User: A tryptophan stands out on the helical face of my target, a tetratricopeptide repeat protein from Bradyrhizobium. How do changes to a 64-residue minibinder fare against it?

Target: MAHTGGEAGYVEAQYMLGLLHLDQKSGVGNAQAASSWMTKAARAGHAAAQFQLAVMYCTGYGVRLDLAEGVNWYEAAAEQGHTVAQYNLAVMLGRGQGREADVTKATEWFQRAAERGVAEAQVALGDALMSGRGTARDRDAAINSYQYAARQRNEGAVRRLQSIGATREETFTLET

Starting binder: MSEFSDEQKKELKDEINRIVKLYKELKRKIRETDDPEEIEKLKNQISKIMQKLVEYFEKYEASQ

Folding the sequences together gives this model.
Amino acid sequence: MAHTGGEAGYVEAQYMLGLLHLDQKSGVGNAQAASSWMTKAARAGHAAAQFQLAVMYCTGYGVRLDLAEGVNWYEAAAEQGHTVAQYNLAVMLGRGQGREADVTKATEWFQRAAERGVAEAQVALGDALMSGRGTARDRDAAINSYQYAARQRNEGAVRRLQSIGATREETFTLET
Amino acid sequence: MSEFSDEQKKELKDEINRIVKLYKELKRKIRETDDPEEIEKLKNQISKIMQKLVEYFEKYEASQ
Repeated sequence: MAHTGGEAGYVEAQYMLGLLHLDQKSGVGNAQAASSWMTKAARAGHAAAQFQLAVMYCTGYGVRLDLAEGVNWYEAAAEQGHTVAQYNLAVMLGRGQGREADVTKATEWFQRAAERGVAEAQVALGDALMSGRGTARDRDAAINSYQYAARQRNEGAVRRLQSIGATREETFTLET
Repeated sequence: MSEFSDEQKKELKDEINRIVKLYKELKRKIRETDDPEEIEKLKNQISKIMQKLVEYFEKYEASQ
């Protein structure tokens, strides 16, 4: 019974070669080679490579700038649980970058990234809950989401809690 | 036609996997040490195995 662990290692090596070519200090960096290796790994389902390829399309590094490709690759990585991709996808969907705006889907992705501890997503989810954008308005849930981000020392969350008067019943003095 | 046998292709994949495993271990050791001389040695080892990885991938790609 053939052990196929070699396929995962092969795809990981493609990602490593992509990273090598992205590293400007490596002495071998080549943006086109980086995108070539990242594309191979991304098509094989490697979530971190999908994320990196999305960044490259959104910045035009090693590929022609293409926000539609960027959002599609962020979505592939996000569906695999890549938390930064979930947040970046949510931002792009909320702004209509590379795809028609969809604030309901954006808020859903912010929630998934927030559950994974992404402070910026916790703030964005709080904002959505305060305004009812892409979700039902819920001030108590918004405060809770801001508090998670504030515990991570996110300044935006602290300012939001202060502006809505939620600081008197909760301490901003962090224990961790 | 100088094609690689199935056994030779498997050996190339096994070497690639060994290099990937070693790379991850060396990166971990760099994160865990503060000694600049040890960091330099680990970085040199990484450079050598990355050169081998490029070489093995060229051979493997040619065998497809």

Expert: That tryptophan is the target's W37. Every structure and shift in binding here is computed, not measured. The starting binder has no reliable pose, and each trial is compared with the parent, the best design so far.

User: My colleague expects I16L, Y23K and F57Y together to weaken binding. Is that so?

Expert: Yes, as predicted. Neither design docks convincingly, so contacts cannot explain it. The starting binder remains the parent.

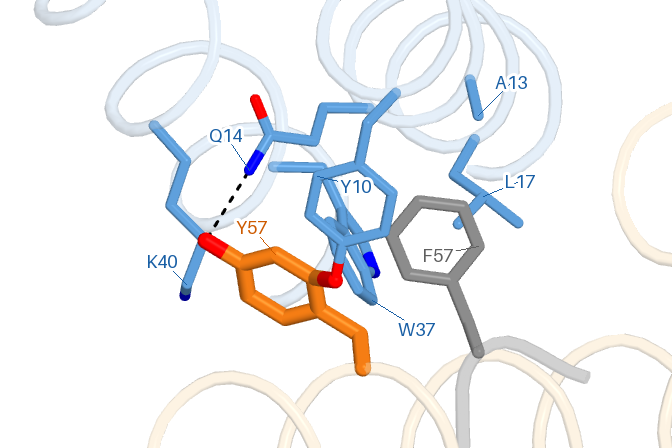
F57Y near target Y10, L17 and W37, with old side chains gray, new ones orange and target residues blue. The close-ups each come from a single predicted structure, whose polar contacts are dashed; the text follows the consensus of the predictions, so the two can differ.

User: Would K24H with Y60I hurt?

Expert: No, the pair is predicted to help, and is kept. A credible pose emerges, with H24 on the binder's first helix hydrogen bonding to target E12. I60, on the second, makes no consistent contact. Either change could be responsible.

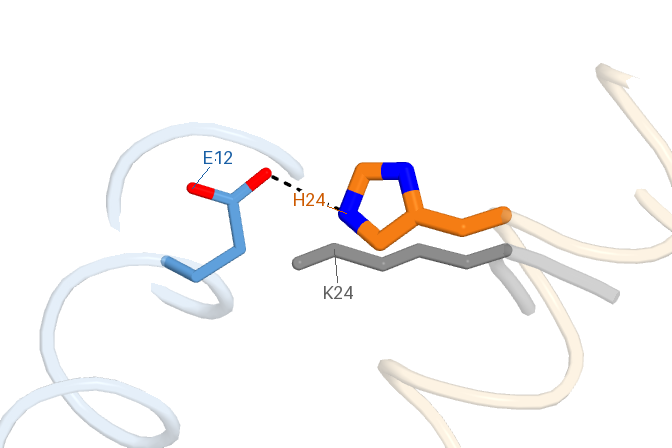
K24H beside target E12.

User: What do N17A, K21P and F57V do to affinity?

Expert: They raise predicted affinity, and all carry forward. The smaller V57 keeps target Y10, L17 and W37 but gives up A13. A17 only grazes the target, and position 21 still makes no lasting contact. Binder V54 gains target L17 and binder E61 hydrogen bonds to target Y10 and Q14, while binder V20 and L53 lose some packing. Smaller side chains may let the helices settle differently.

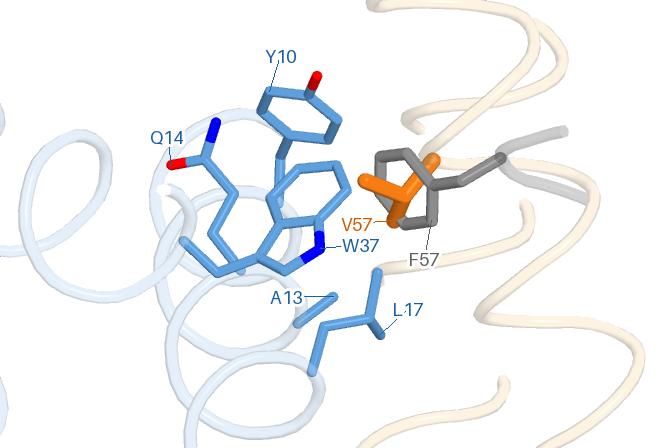
F57V among target Y10, A13, L17 and W37.

User: Is the trial with K13N, V20T and L53V bad news?

Expert: Yes, predicted binding suffers badly, and no reliable pose remains. In the parent, K13 forms a salt bridge with target E7 and lies against Y10, while V20 and L53 touch target M16. Removing a charge and weakening hydrophobic cover could both matter.

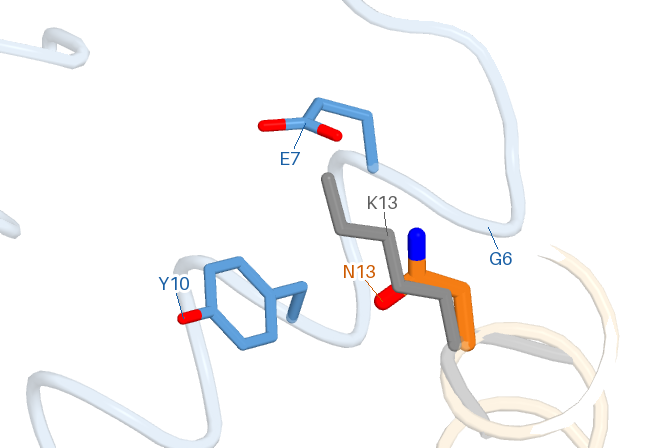
K13N laid onto the parent's pose, near target G6, E7 and Y10.

User: Does my colleague have reason to think H24Y, V57L and E61L bind more poorly?

Expert: Yes, far more poorly in the model, with no dependable pose. The changes enlarge the side chains facing target E12 and the Y10, L17 and W37 patch. Leucine also cannot make E61's hydrogen bonds or its salt bridge to target K40.

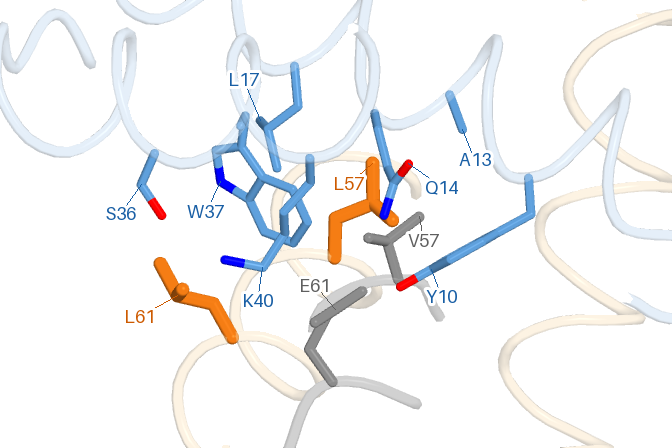
V57L and E61L near target Y10, Q14, W37 and K40.

User: Would V20A, L53T and E61G harm binding?

Expert: Yes, they are predicted to hurt greatly, leaving the pose uncertain. Alanine and threonine offer target M16 less hydrophobic surface, while glycine removes the charge facing target K40 and tends to loosen helices. Their shares cannot be separated.

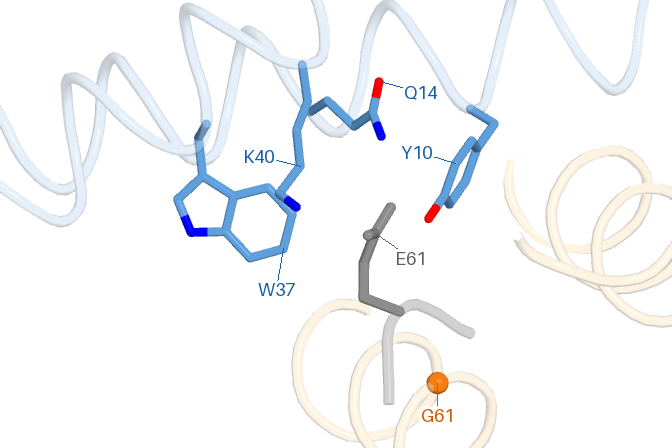
E61G laid onto the parent's pose, near target Y10, Q14, W37 and K40.

User: How do M1S, A17V and I60P affect affinity?

Expert: They sharply reduce predicted affinity, and the binder no longer docks reliably. M1 has no regular contact, but A17 skims target G5, G6 and G9, where valine may not fit. Proline could distort the helix where I60 now rests on target Y10.

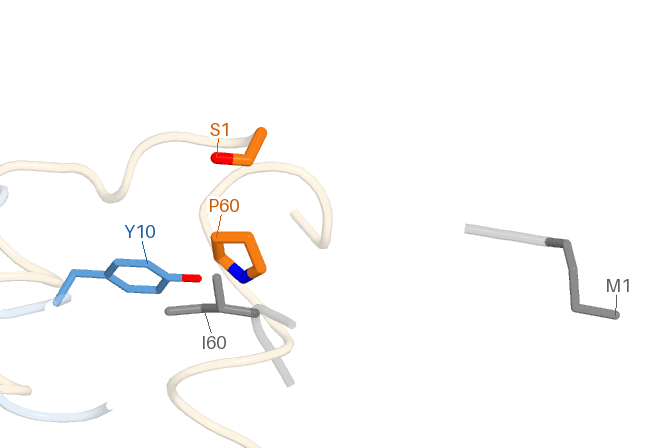
I60P and M1S, with target Y10.

User: Do A17V, E58D and E61D spell trouble?

Expert: Yes, modelled binding falls steeply, with no trustworthy pose. Valine again faces the target's glycines. Both aspartates keep their charge but shorten the reach, at 58 toward target W37 and at 61 toward Y10, Q14 and K40. No single change can be blamed from this.

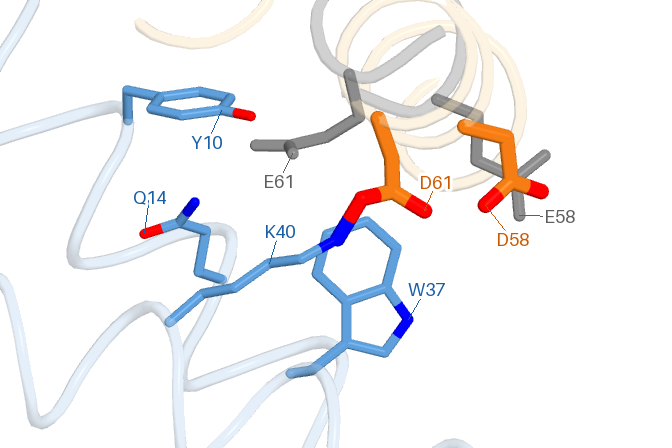
E61D and E58D near target Y10, Q14, W37 and K40.

User: My colleague suspects I16V alone weakens binding. True?

Expert: True, and the predicted loss is large. I16 lies against target Y10, whereas V16 meets A13 and L17 in a different pose. One methyl group apparently helps hold the binder in register.

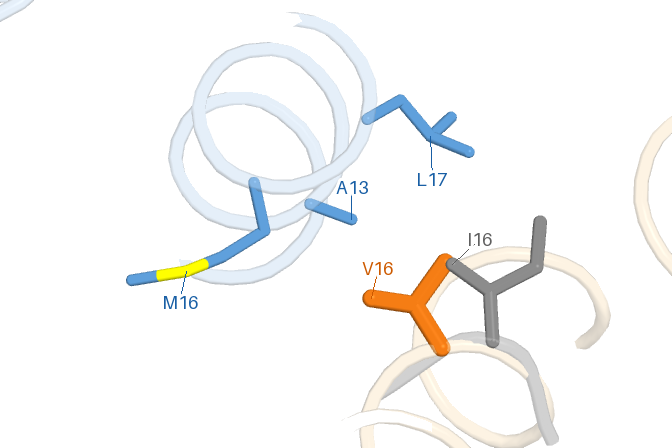
I16V with the old binder laid onto the new pose, near target A13, M16 and L17.

User: Would V57L by itself hurt?

Expert: Yes, it is expected to hurt. Leucine keeps target Y10, L17 and W37 and adds A13 and Q14, and binder V20 also reaches A13. More contact need not mean better fit: this spot seems to prefer a compact side chain.

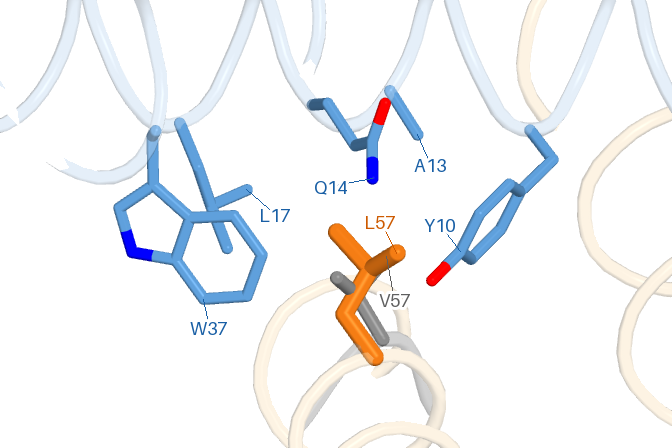
V57L among target Y10, A13, Q14, L17 and W37.

User: What does E61D alone do to affinity?

Expert: It raises predicted affinity and enters the parent. Aspartate loses the hydrogen bonds to target Y10 and Q14 but keeps W37 and the K40 salt bridge. Binder I16 gains target G9 and binder V57 gains A13, suggesting closer seating. The earlier loss involving E61D therefore probably owes more to A17V or E58D.

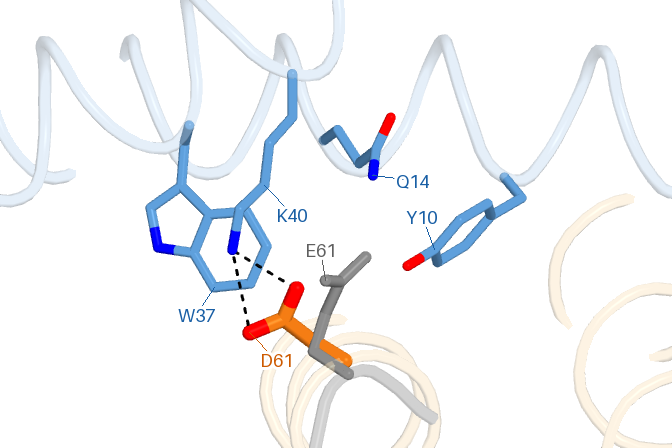
E61D near target Y10, Q14, W37 and K40.

User: Is I16S bad news?

Expert: Yes, computed binding drops heavily. Isoleucine covers target G9 and Y10, while the small, polar serine only brushes Y10 and A13. Other contacts shift, and binder H24 loses its bond to target E12 and binder M50 its contact with L20. As with valine, too little hydrophobic bulk is the likely cause.

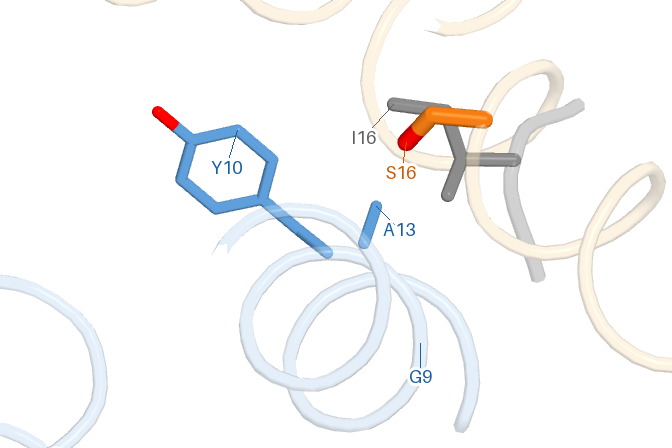
I16S near target G9, Y10 and A13.

User: Do E3N, I19L and E40K weaken binding, as my colleague thinks?

Expert: No, predicted binding is stronger, and this becomes the parent. None of these positions, in a loop and the two helices, consistently touches the target before or after, so contacts do not explain the gain.

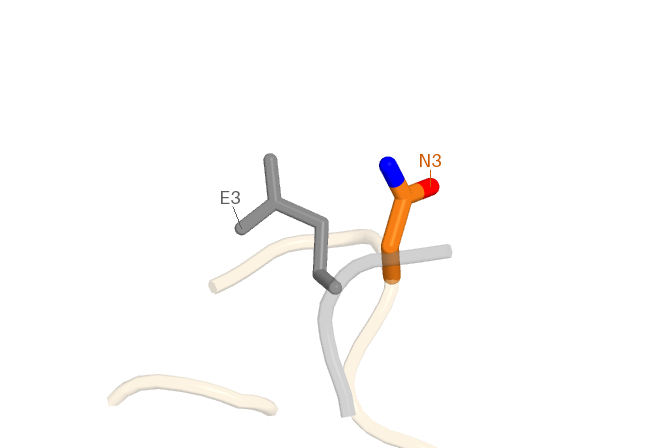
E3N, with no target residue close enough to draw.

User: Would Y23A, L53I and D61S hurt?

Expert: Yes, severely, by prediction. Alanine loses Y23's contact with target M16, and serine keeps W37 but loses the salt bridge to target K40. Position 53 stays in light contact. Binder I16, M50 and V57 also shed contacts, so the damage seems spread out.

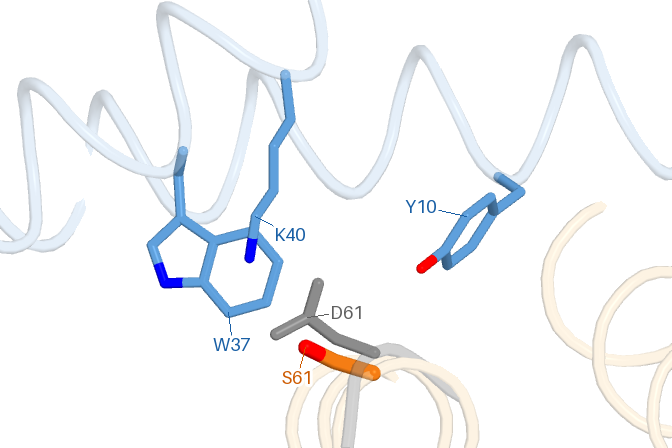
D61S near target Y10, W37 and K40.

User: What happens to affinity with Y23L and H24Y?

Expert: Predicted affinity falls sharply. L23 keeps target M16 and adds L20, Y24 keeps the E12 hydrogen bond and adds packing, and binder K27 pairs with target D23. But binder I16, V20 and V57 lose target G9, M16 and A13 respectively. The local gains may come at the cost of central fit.

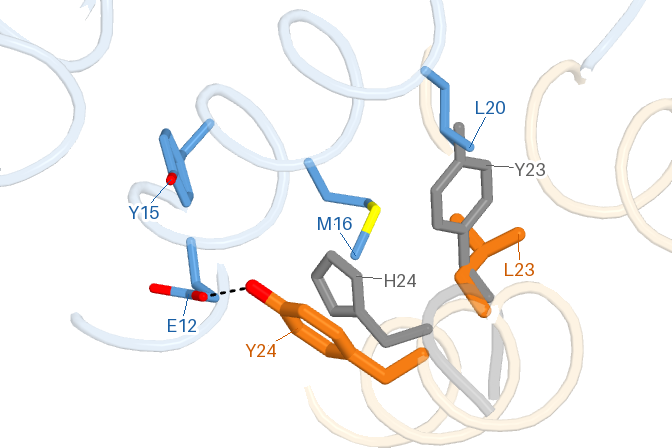
H24Y and Y23L with the old binder laid onto the new pose, near target E12, M16 and L20.

User: Are K13L, L53V and D61I bad news for binding?

Expert: Yes, the model shows a large loss. L13 and I61 still touch target Y10 and W37 respectively, but the salt bridges to target E7 and K40 vanish. V53 trades light contact with target M16 and L17 for A13. The missing charges are plausible causes, though neither is isolated.

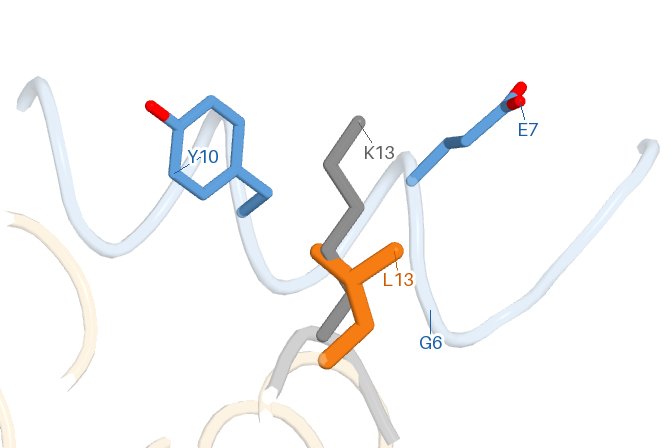
K13L near target G6, E7 and Y10.

User: Which design comes out best, and what does this target want?

Expert: The best carries E3N, N17A, I19L, K21P, K24H, E40K, F57V, Y60I and E61D. It has a confident modelled interface and is predicted to bind far better than the start.

Its sequence: MSNFSDEQKKELKDEIARLVPLYHELKRKIRETDDPEEIKKLKNQISKIMQKLVEYVEKIDASQ

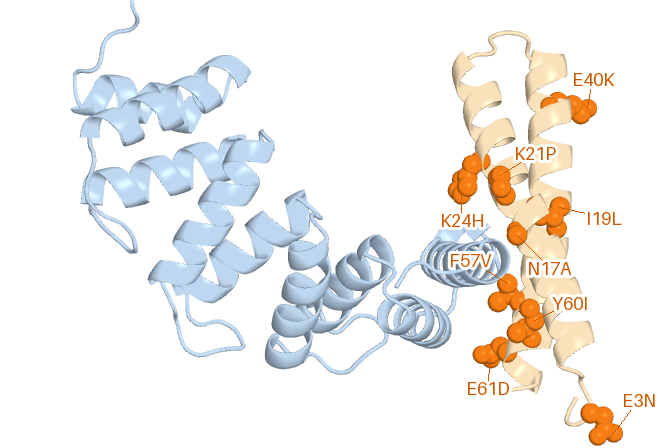
The final complex, target pale blue and binder pale orange, with side chains that differ from the start as orange spheres.

The predictions favor a closely fitted hydrophobic center. Single changes support isoleucine at binder position 16, against target G9 and Y10, and compact valine at 57, against Y10, A13, L17 and W37. Around these, binder V20, Y23 and M50 cover target M16, V54 meets L17, I60 meets Y10 and E58 meets W37.

At the edges they favor polar partners: binder K13 for target E7, H24 for E12, and aspartate over glutamate at 61 for K40. They disfavor shrinking position 16 or enlarging 57. Less certainly, since these changes come in groups, they argue against removing either salt bridge, putting valine at 17 opposite the target's glycines, or putting tyrosine at 24.